# Mutating a nanobody against a helical face of ERp29

An arginine sits in the middle of this site on endoplasmic reticulum protein 29 (ERp29) from Perkinsus olseni, with a methionine one helical turn away and lysines and glutamates around them. The binder was a 124-residue nanobody. Nothing was measured at the bench: every structure and every effect described here came from computational prediction.

Target sequence, possibly a single domain of the protein: MTIEWKRWRVALQRLVQEYFSSDSSERRAELLKEVKASSDQYKEHDLAKFYPTILEKVSVKGEEYCAKELTRITSMLDKTKDSINEDKREEMRGKTQVLNVCKAAAEAASKSGDEL

Starting nanobody: QVQLVESGGGLVQPGGSLRLSCAASGFTFEEADMAWFRQAPGKEREGVSWLFSDDGSKTYVDSVKDRFTISRHNANNTVYLQMNMLKPEDTAIYYCAAFVARKIGREYRFIEYWGQGTQVTVSS

The predicted pose of the binder on its target:
């Protein structure tokens, strides 16, 4: 169980980390395709679907999308407990987990750039 | 400066309909999550409906499901709440709200904007 549930997260997390480490638009486009394919391979895991969706938003909206979106969703979950139905709240909780991975990857890539 | 101005409230008989409007200005309308809240006498303010900016999805509290419809018209920066089959328990002050994640310094913060409210009274 532990090894099995970690395989899909490690695979997708590594692709996200590689995306932010790349400075080539061509390589980033390849990584988006790889994230989509890997997400489809692991589609039985309910969080896998958020990885390609979130990275596509990053490609359109920029490097700070995950930090901005994480703030929006976590604040809504905290401040609006009774006004949003449970299905939407569950979706938001799932997105939060992937947004944390994305934000951490973006921050790690930025710190590496600072050393140059 | 941000303004949210509600209108369309009033007195209506049970089973009737009202359409609330919320005119918005002072922020990027398309980026905001828009919502309607209501506060009945002696009760806490409760969320009624949300319209989410990320995918355009809509949610409703169970008590108004299938009777109320939230919508937005971007050309005039207006959010609507169509209220059908109104019941006495829908009596409340209805508030328009806008929620925006904005960068302040190095961090994003969740900012809330509220209208003044419009009274809806459902009574025979």
């Amino acid at each position: 169980m532990t090894i099995e549930w970690k395989r899909w997260r490690v695979a997708l997390q590594r692709l996200v980390q590689e995306y932010f480490s790349s400075d080539s638009s061509e390589r980033r486009a390849e990584l988006l395709k790889e994230v989509k394919a890997s997400s489809d391979q692991y589609k039985e895991h309910d969080l896998a679907k958020f990885y390609p969706t979130i990275l596509e938003k990053v490609s359109v909206k920029g490097e700070e999308y995950c930090a901005k979106e994480l703030t929006r969703i976590t604040s809504m979950l905290d401040k609006t407990k009774d006004s949003i139905n449970e299905d939407k709240r569950e979706e938001m909780r799932g997105k939060t987990q992937v947004l944390n991975v994305c934000k951490a990857a973006a921050e790690a890539a930025s710190k590496s750039g600072d050393e140059l | 400066q941000v303004q949210l101005v509600e209108s369309g409230g009033g007195l209506v008989q049970p089973g009737g309909s009202l359409r609330l409007s919320c005119a918005a200005s002072g922020f990027t309308f398309e980026e905001a999550d828009m919502a309607w809240f209501r506060q009945a006498p002696g009760k806490e303010r409760e969320g009624v409906s949300w319209l989410f900016s990320d995918d355009g999805s809509k949610t409703y509290v169970d008590s108004v499901k299938d009777r109320f419809t939230i919508s937005r018209h971007n050309a005039n920066n207006t959010v609507y709440l169509q209220m059908n089959m109104l019941k006495p328990e829908d009596t409340a002050i209805y508030y328009c709200a806008a929620f925006v994640a904005r960068k302040i310094g190095r961090e994003y913060r969740f900012i809330e904007y509220w209208g003044q409210g419009t009274q809806v009274t459902v009574s025979s």

Residues are numbered sequentially along each chain, not by an antibody scheme. In the starting model, the nanobody's D33 (CDR1) and D54 (CDR2) formed salt bridges with the central arginine, target R72. W50 and F52 of CDR2 lay against target M76 and I84, while CDR3 followed the helix from target E64 to K79. A script chose the mutations and applied each set to the incumbent, the best design up to that point. Mutations always refer to the nanobody.

## F110Y/E112D

These CDR3 mutations left predicted affinity about level. Y110 covered target R72, S75, M76 and K79 just as the phenylalanine had, so its hydroxyl appeared to add little. E112 had only grazed target K79, and the shorter aspartate made no lasting contact. The starting design remained the incumbent.

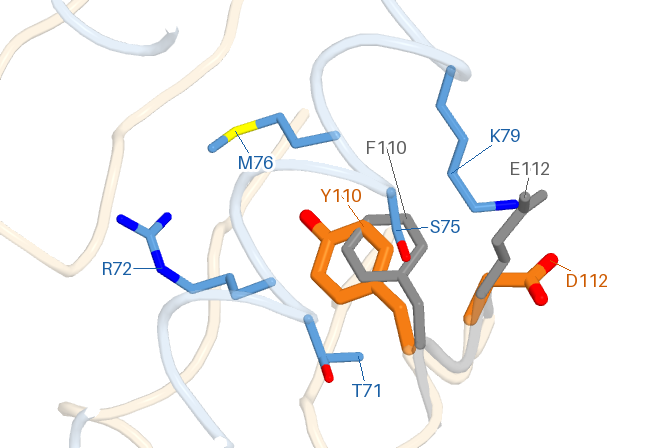
F110Y/E112D near target R72, S75, M76 and K79, with old side chains in gray, new ones in orange and target residues in blue. These views use one predicted model apiece and draw its polar contacts as dashes; some don't hold up in repeat predictions, and the text doesn't count them.

## F110L

Predicted affinity rose with leucine at position 110. It touched the same target residues as the ring, while the nanobody's F99 gained contact with target M76 and its E112 with target K79. A smaller hydrophobic side chain may have let the neighboring CDR3 residues settle against the helix. F110L was carried forward.

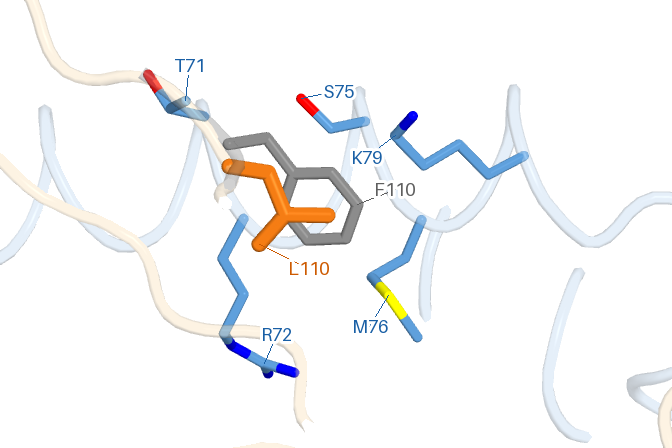
F110L beside target R72, S75, M76 and K79.

## F99G/Y108E/E112T

Predicted affinity fell sharply, and the nanobody could not be placed reliably on the target. In the incumbent, F99 had touched target M76, Y108 had lain along target E64, A67, K68 and T71, and E112 had paired with target K79. Removing two CDR3 rings and bringing an acid near target E64 were both plausible costs, but they could not be separated.

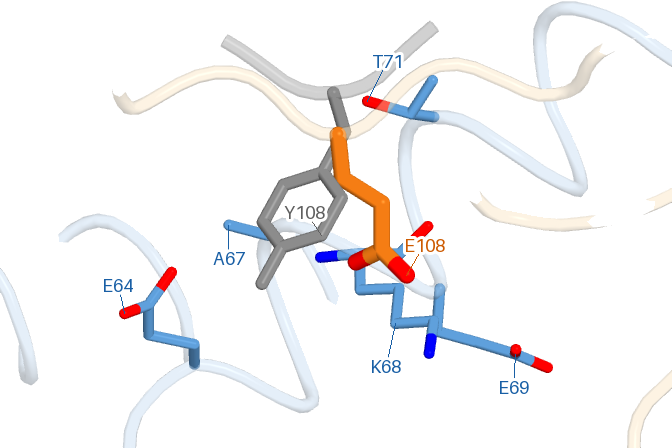
Y108E, overlaid on the earlier design's pose, near target E64, A67, K68 and T71.

## S57A/K103G/Y108D

This combination also brought a large fall in predicted affinity. In CDR2, alanine could not make the hydrogen bond from S57 to target K88. In CDR3, glycine gave up the salt bridge from K103 to target E64, and D108 retained only target T71 from the tyrosine's broad footprint. Any of these losses could have contributed.

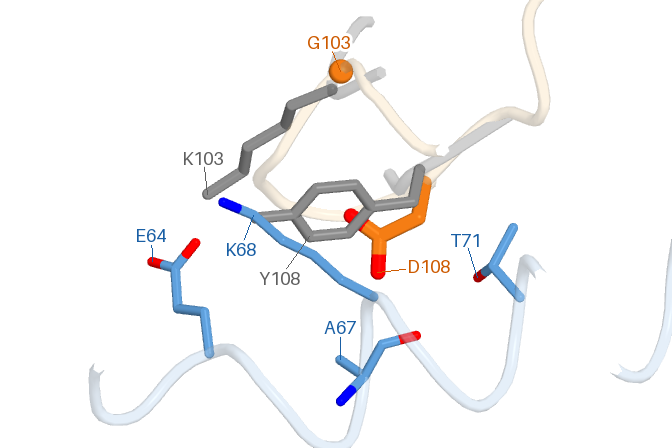
Y108D and K103G with target E64, A67, K68 and T71.

## A101V/Y108F

With this CDR3 pair, predicted affinity rose. A101 had touched only target K68, whereas valine also reached T71 and R72. F108 gave up the tyrosine's hydrogen bond to target E64 but kept its packing along the helix. Long charged side chains have nonpolar stems, and covering these more fully may explain the gain, although neither mutation was tested alone. Both entered the incumbent.

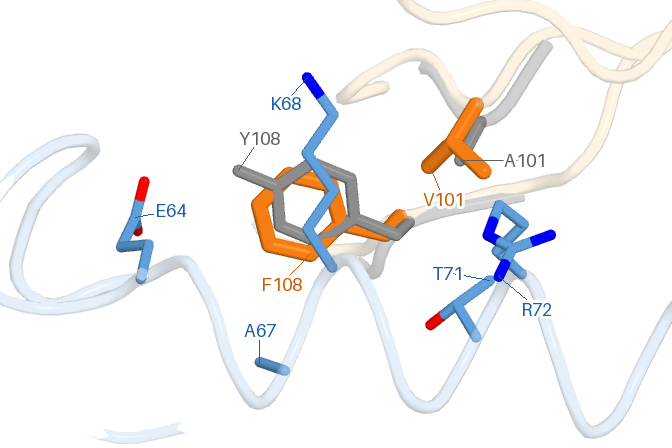
Y108F and A101V against target E64, A67, K68, T71 and R72.

## D54E/F108P/E112H

Predicted affinity dropped steeply. The longer acid at CDR2 position 54 left target R72, kept its salt bridge to target K95 and found new ones with target K57 and K61. In CDR3, proline lost target E64 and A67, and H112 lost the salt bridge to target K79. The new ion pairs evidently did not make up for everything that was surrendered.

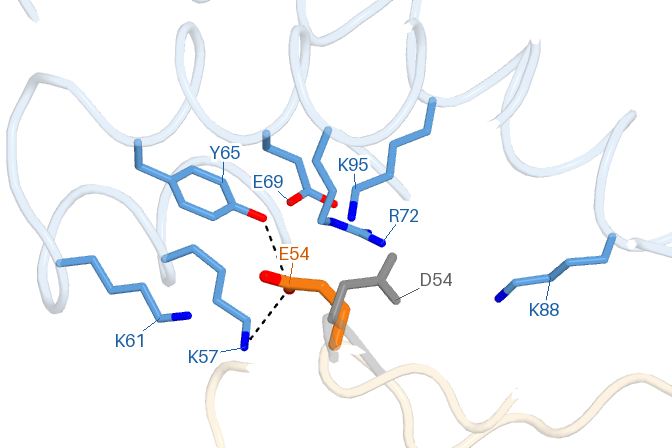
D54E among target K57, K61, Y65, E69, R72 and K95.

## D33W/F99W

Introducing two tryptophans lowered predicted affinity. W33 in CDR1 reached target I73 and M92 but could not replace the aspartate's salt bridge to target R72, and the nanobody's D54 lost its bridge to that arginine too. W99 in CDR3 kept target M76 but let go of K79. Leaving the arginine without these acidic partners may have outweighed the added hydrophobic contact.

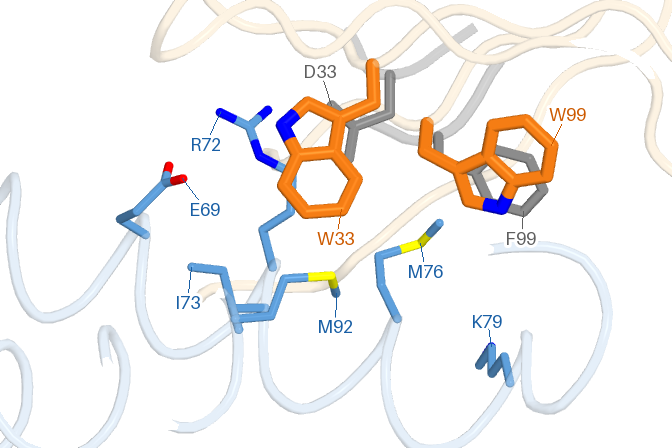
D33W and F99W near target R72, I73, M76, K79 and M92.

## F99H

Histidine at this CDR3 position made no appreciable difference to predicted affinity. It rested against target M76 and K79 as phenylalanine had, suggesting that a more polar ring could do the same job. The incumbent kept F99.

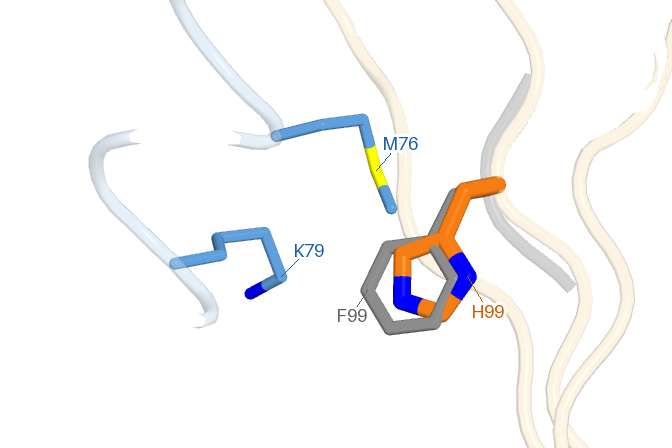
F99H beside target M76 and K79.

## F52W/F99Y/R102Y

Predicted affinity rose with these mutations. In CDR2, W52 kept the phenylalanine's contacts with target M76, I84 and K88 and extended to M92. In CDR3, Y99 preserved the contacts with target M76 and K79, and position 102 had no steady partner before or after. Elsewhere, the nanobody's E31 gained a salt bridge to target K61, while its D55 lost one to target K88.

Fuller coverage of the hydrophobic patch by the indole was a reasonable explanation, though no design isolated it. All three mutations were carried forward.

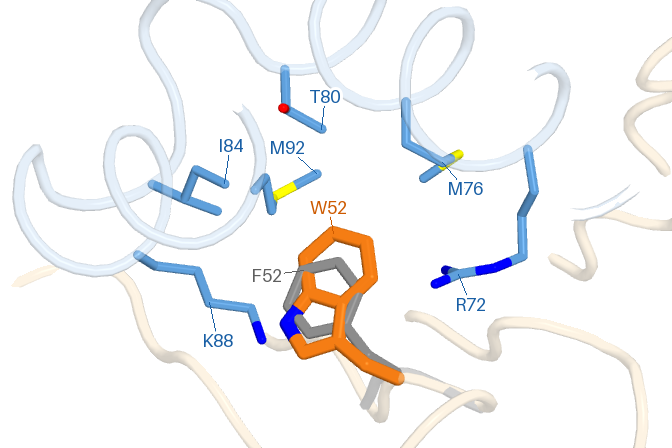
F52W against target M76, I84, K88 and M92.

## D55Q/T59F/F108K

A large fall in predicted affinity followed, with no dependable model of the complex. In CDR2, glutamine removed an acid that had sat near the like-charged target E91, and phenylalanine added bulk where T59 had touched target I84. In CDR3, lysine replaced the ring beside target K68. Crowding or charge repulsion might have masked any benefit at position 55.

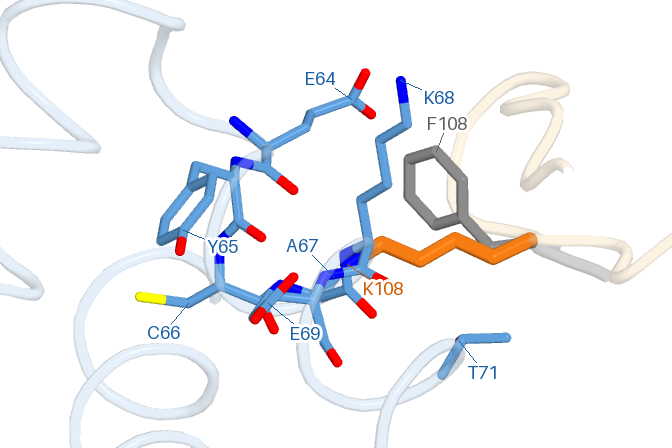
F108K, superimposed on the earlier design's pose, near target E64, A67, K68 and T71.

## F108G/E112R

This CDR3 pair reduced predicted affinity. Glycine only brushed target T71, abandoning the stretch of helix that F108 had covered. R112 made no lasting contact, where glutamate had paired with target K79. Both lost packing and reversed charge were credible causes.

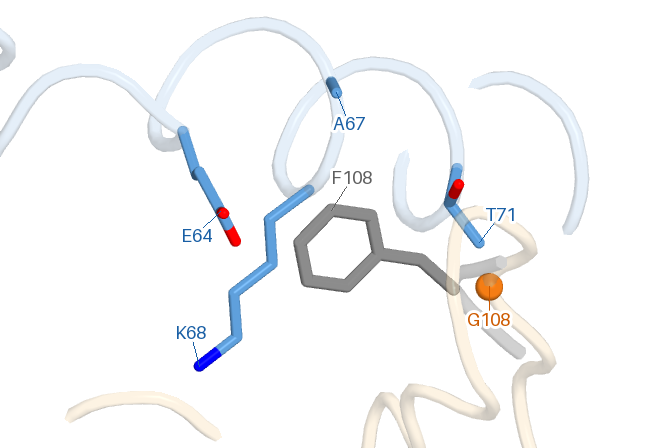
F108G opposite target E64, A67, K68 and T71.

## W50F/Y99R/E112M

Predicted affinity fell a long way. The smaller ring at CDR2 position 50 kept target S83 but lost T80 and I84. In CDR3, R99 hydrogen-bonded to the backbone of target R72 but lost target K79, as did M112. The nanobody's L110 also came away from target M76 and K79, suggesting that the damage spread beyond the mutated positions.

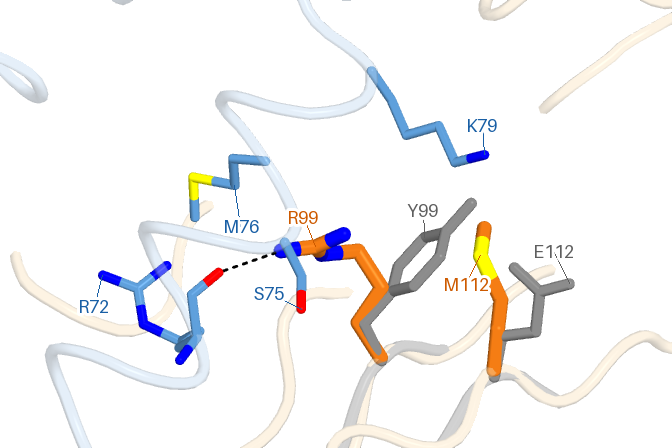
Y99R and E112M near target R72, S75, M76 and K79.

## D33L/D54S/Y99V

The outcome was a steep fall in predicted affinity, and the binding mode became uncertain. The mutations removed the CDR1 and CDR2 acids that had paired with target R72, along with the CDR3 ring over target M76 and K79. Neither leucine nor serine can balance an arginine's charge, which probably mattered, though the valine may have shared the blame.

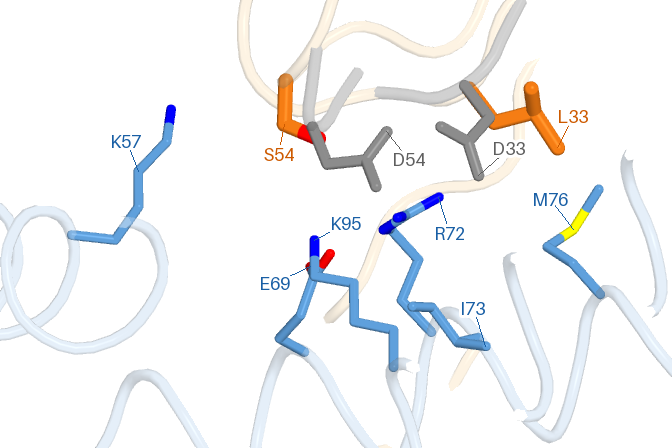
D54S and D33L, mapped onto the earlier design's pose, near target E69, R72, M76 and K95.

## D54W/E112W

Predicted affinity was far lower with these tryptophans. W54 in CDR2 spread across target T53, I54, K57, Y65, E69 and K95, but the salt bridges to target R72 and K95 were gone. W112 in CDR3 leaned on target K79 with no charge to pair with it, while the nanobody's Y99 and L110 lost that lysine. A wider footprint seemed a poor substitute for matched charges.

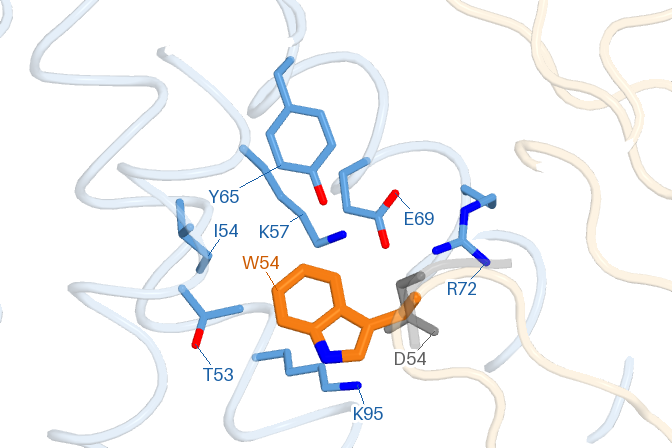
D54W among target T53, I54, K57, Y65, E69, R72 and K95.

## R109T

Predicted affinity held steady. Arginine and threonine at this CDR3 position each made only glancing contact with target T71, so the side chain probably contributed little. The incumbent was unchanged.

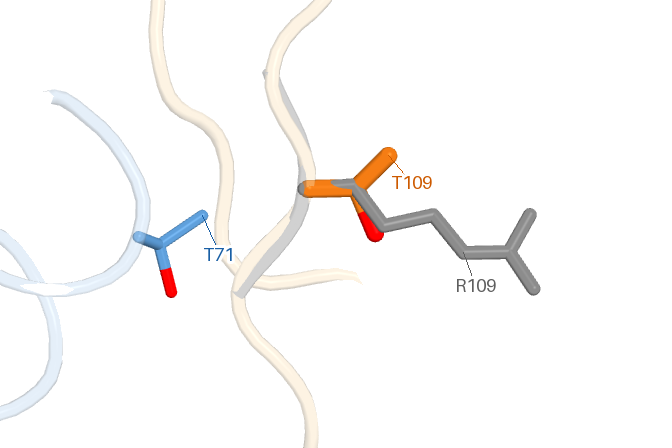
R109T next to target T71.

## L110I

Exchanging leucine for its isomer left predicted affinity much the same. I110 in CDR3 kept target S75 and M76 but lost R72 and K79, while the nanobody's W50 gained contact with target M76. The position appeared to accept either aliphatic shape, and leucine stayed.

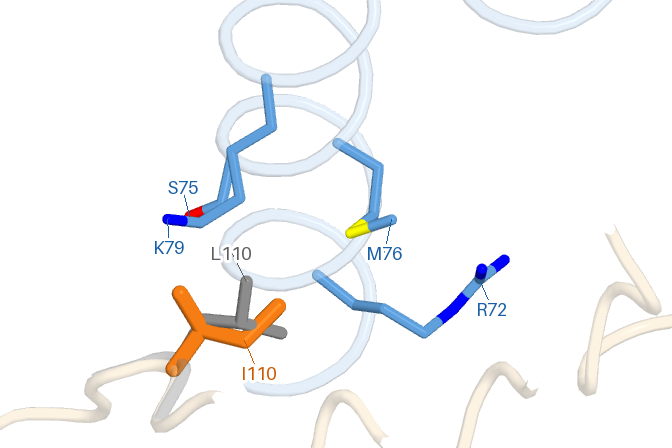
L110I beside target R72, S75, M76 and K79.

## D54L/Y99S/L110D

Here predicted affinity fell heavily, and no trustworthy pose emerged. Leucine removed the CDR2 acid that had bridged target R72 and K95. Serine and aspartate replaced the CDR3 side chains that had covered target M76 and K79. In effect, a charged spot became greasy and a greasy spot became polar, and either mismatch could have been costly.

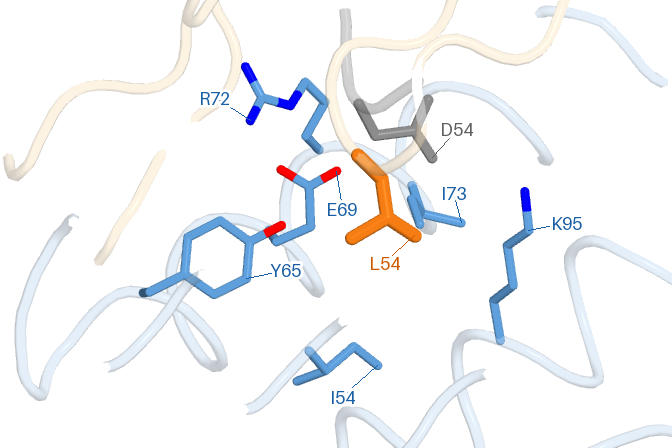
D54L near target Y65, E69, R72 and K95.

## R106G

Predicted affinity was essentially unchanged. Neither residue at this CDR3 position had a stable contact with the target, so there was apparently little to lose. The incumbent kept its arginine.

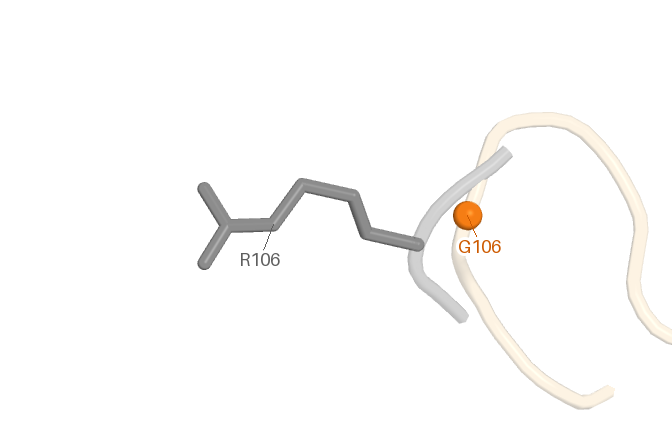
R106G, with no target residue close enough to be drawn.

## V101D

This single CDR3 mutation caused a large fall in predicted affinity. Valine had nestled against target K68 and R72, whereas aspartate touched only K68 and formed no salt bridge with either. The nanobody's E31 also lost its bridge to target K61. Despite the positive neighbors, the position probably faced their nonpolar stems, where a carboxylate would shed water without finding a partner.

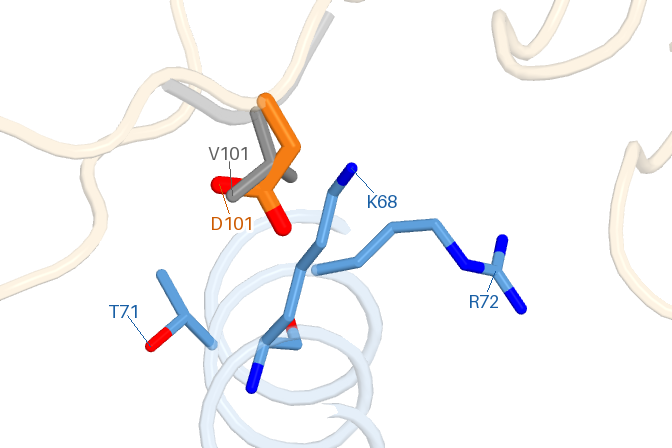
V101D beside target K68, T71 and R72.

## The best design

The best design was the incumbent established by F52W/F99Y/R102Y. In full it carried F52W/F99Y/A101V/R102Y/Y108F/F110L, its predicted affinity was far above that of the start, and its interface was modelled with confidence.

Final nanobody: QVQLVESGGGLVQPGGSLRLSCAASGFTFEEADMAWFRQAPGKEREGVSWLWSDDGSKTYVDSVKDRFTISRHNANNTVYLQMNMLKPEDTAIYYCAAYVVYKIGREFRLIEYWGQGTQVTVSS

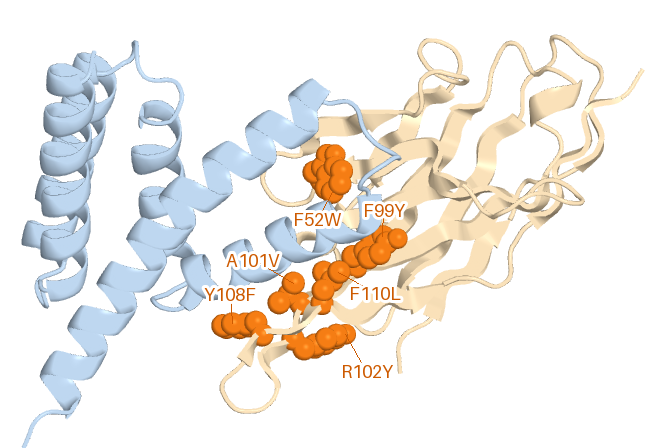
The whole final complex, with the target in pale blue, the nanobody in pale orange and the side chains that differ from the start as orange spheres.

## What this target wants from a binder

The predictions favored aspartates at nanobody positions 33 and 54 to meet target R72, with D54 also reaching target K95. Every design that replaced either fared worse, although always alongside other mutations. Around the edge, the nanobody's E31 paired with target K61 and K68, its K103 with target E64 and its E112 with target K79, but none of these was tested alone.

Elsewhere the models favored hydrophobic coverage. Nanobody W50 and W52 covered the patch around target I84, with W52 extending to target M76 and M92. Position 99 suited a medium-sized ring (phenylalanine, histidine or tyrosine) over target M76 and K79. Position 110 did best with leucine or isoleucine, and valine at 101 with phenylalanine at 108 fitted the helix around target K68. Positions 106 and 109 tolerated the changes tried.

The clearest thing to avoid was an acid at position 101. With less certainty, the predictions also argued against stripping the rings from 99 and 108, putting a charge at 110, or trading the acids around target R72 for bulk. On this highly charged surface, what seemed to matter was whether a binder side chain faced the charged tip of a target residue or its nonpolar stem.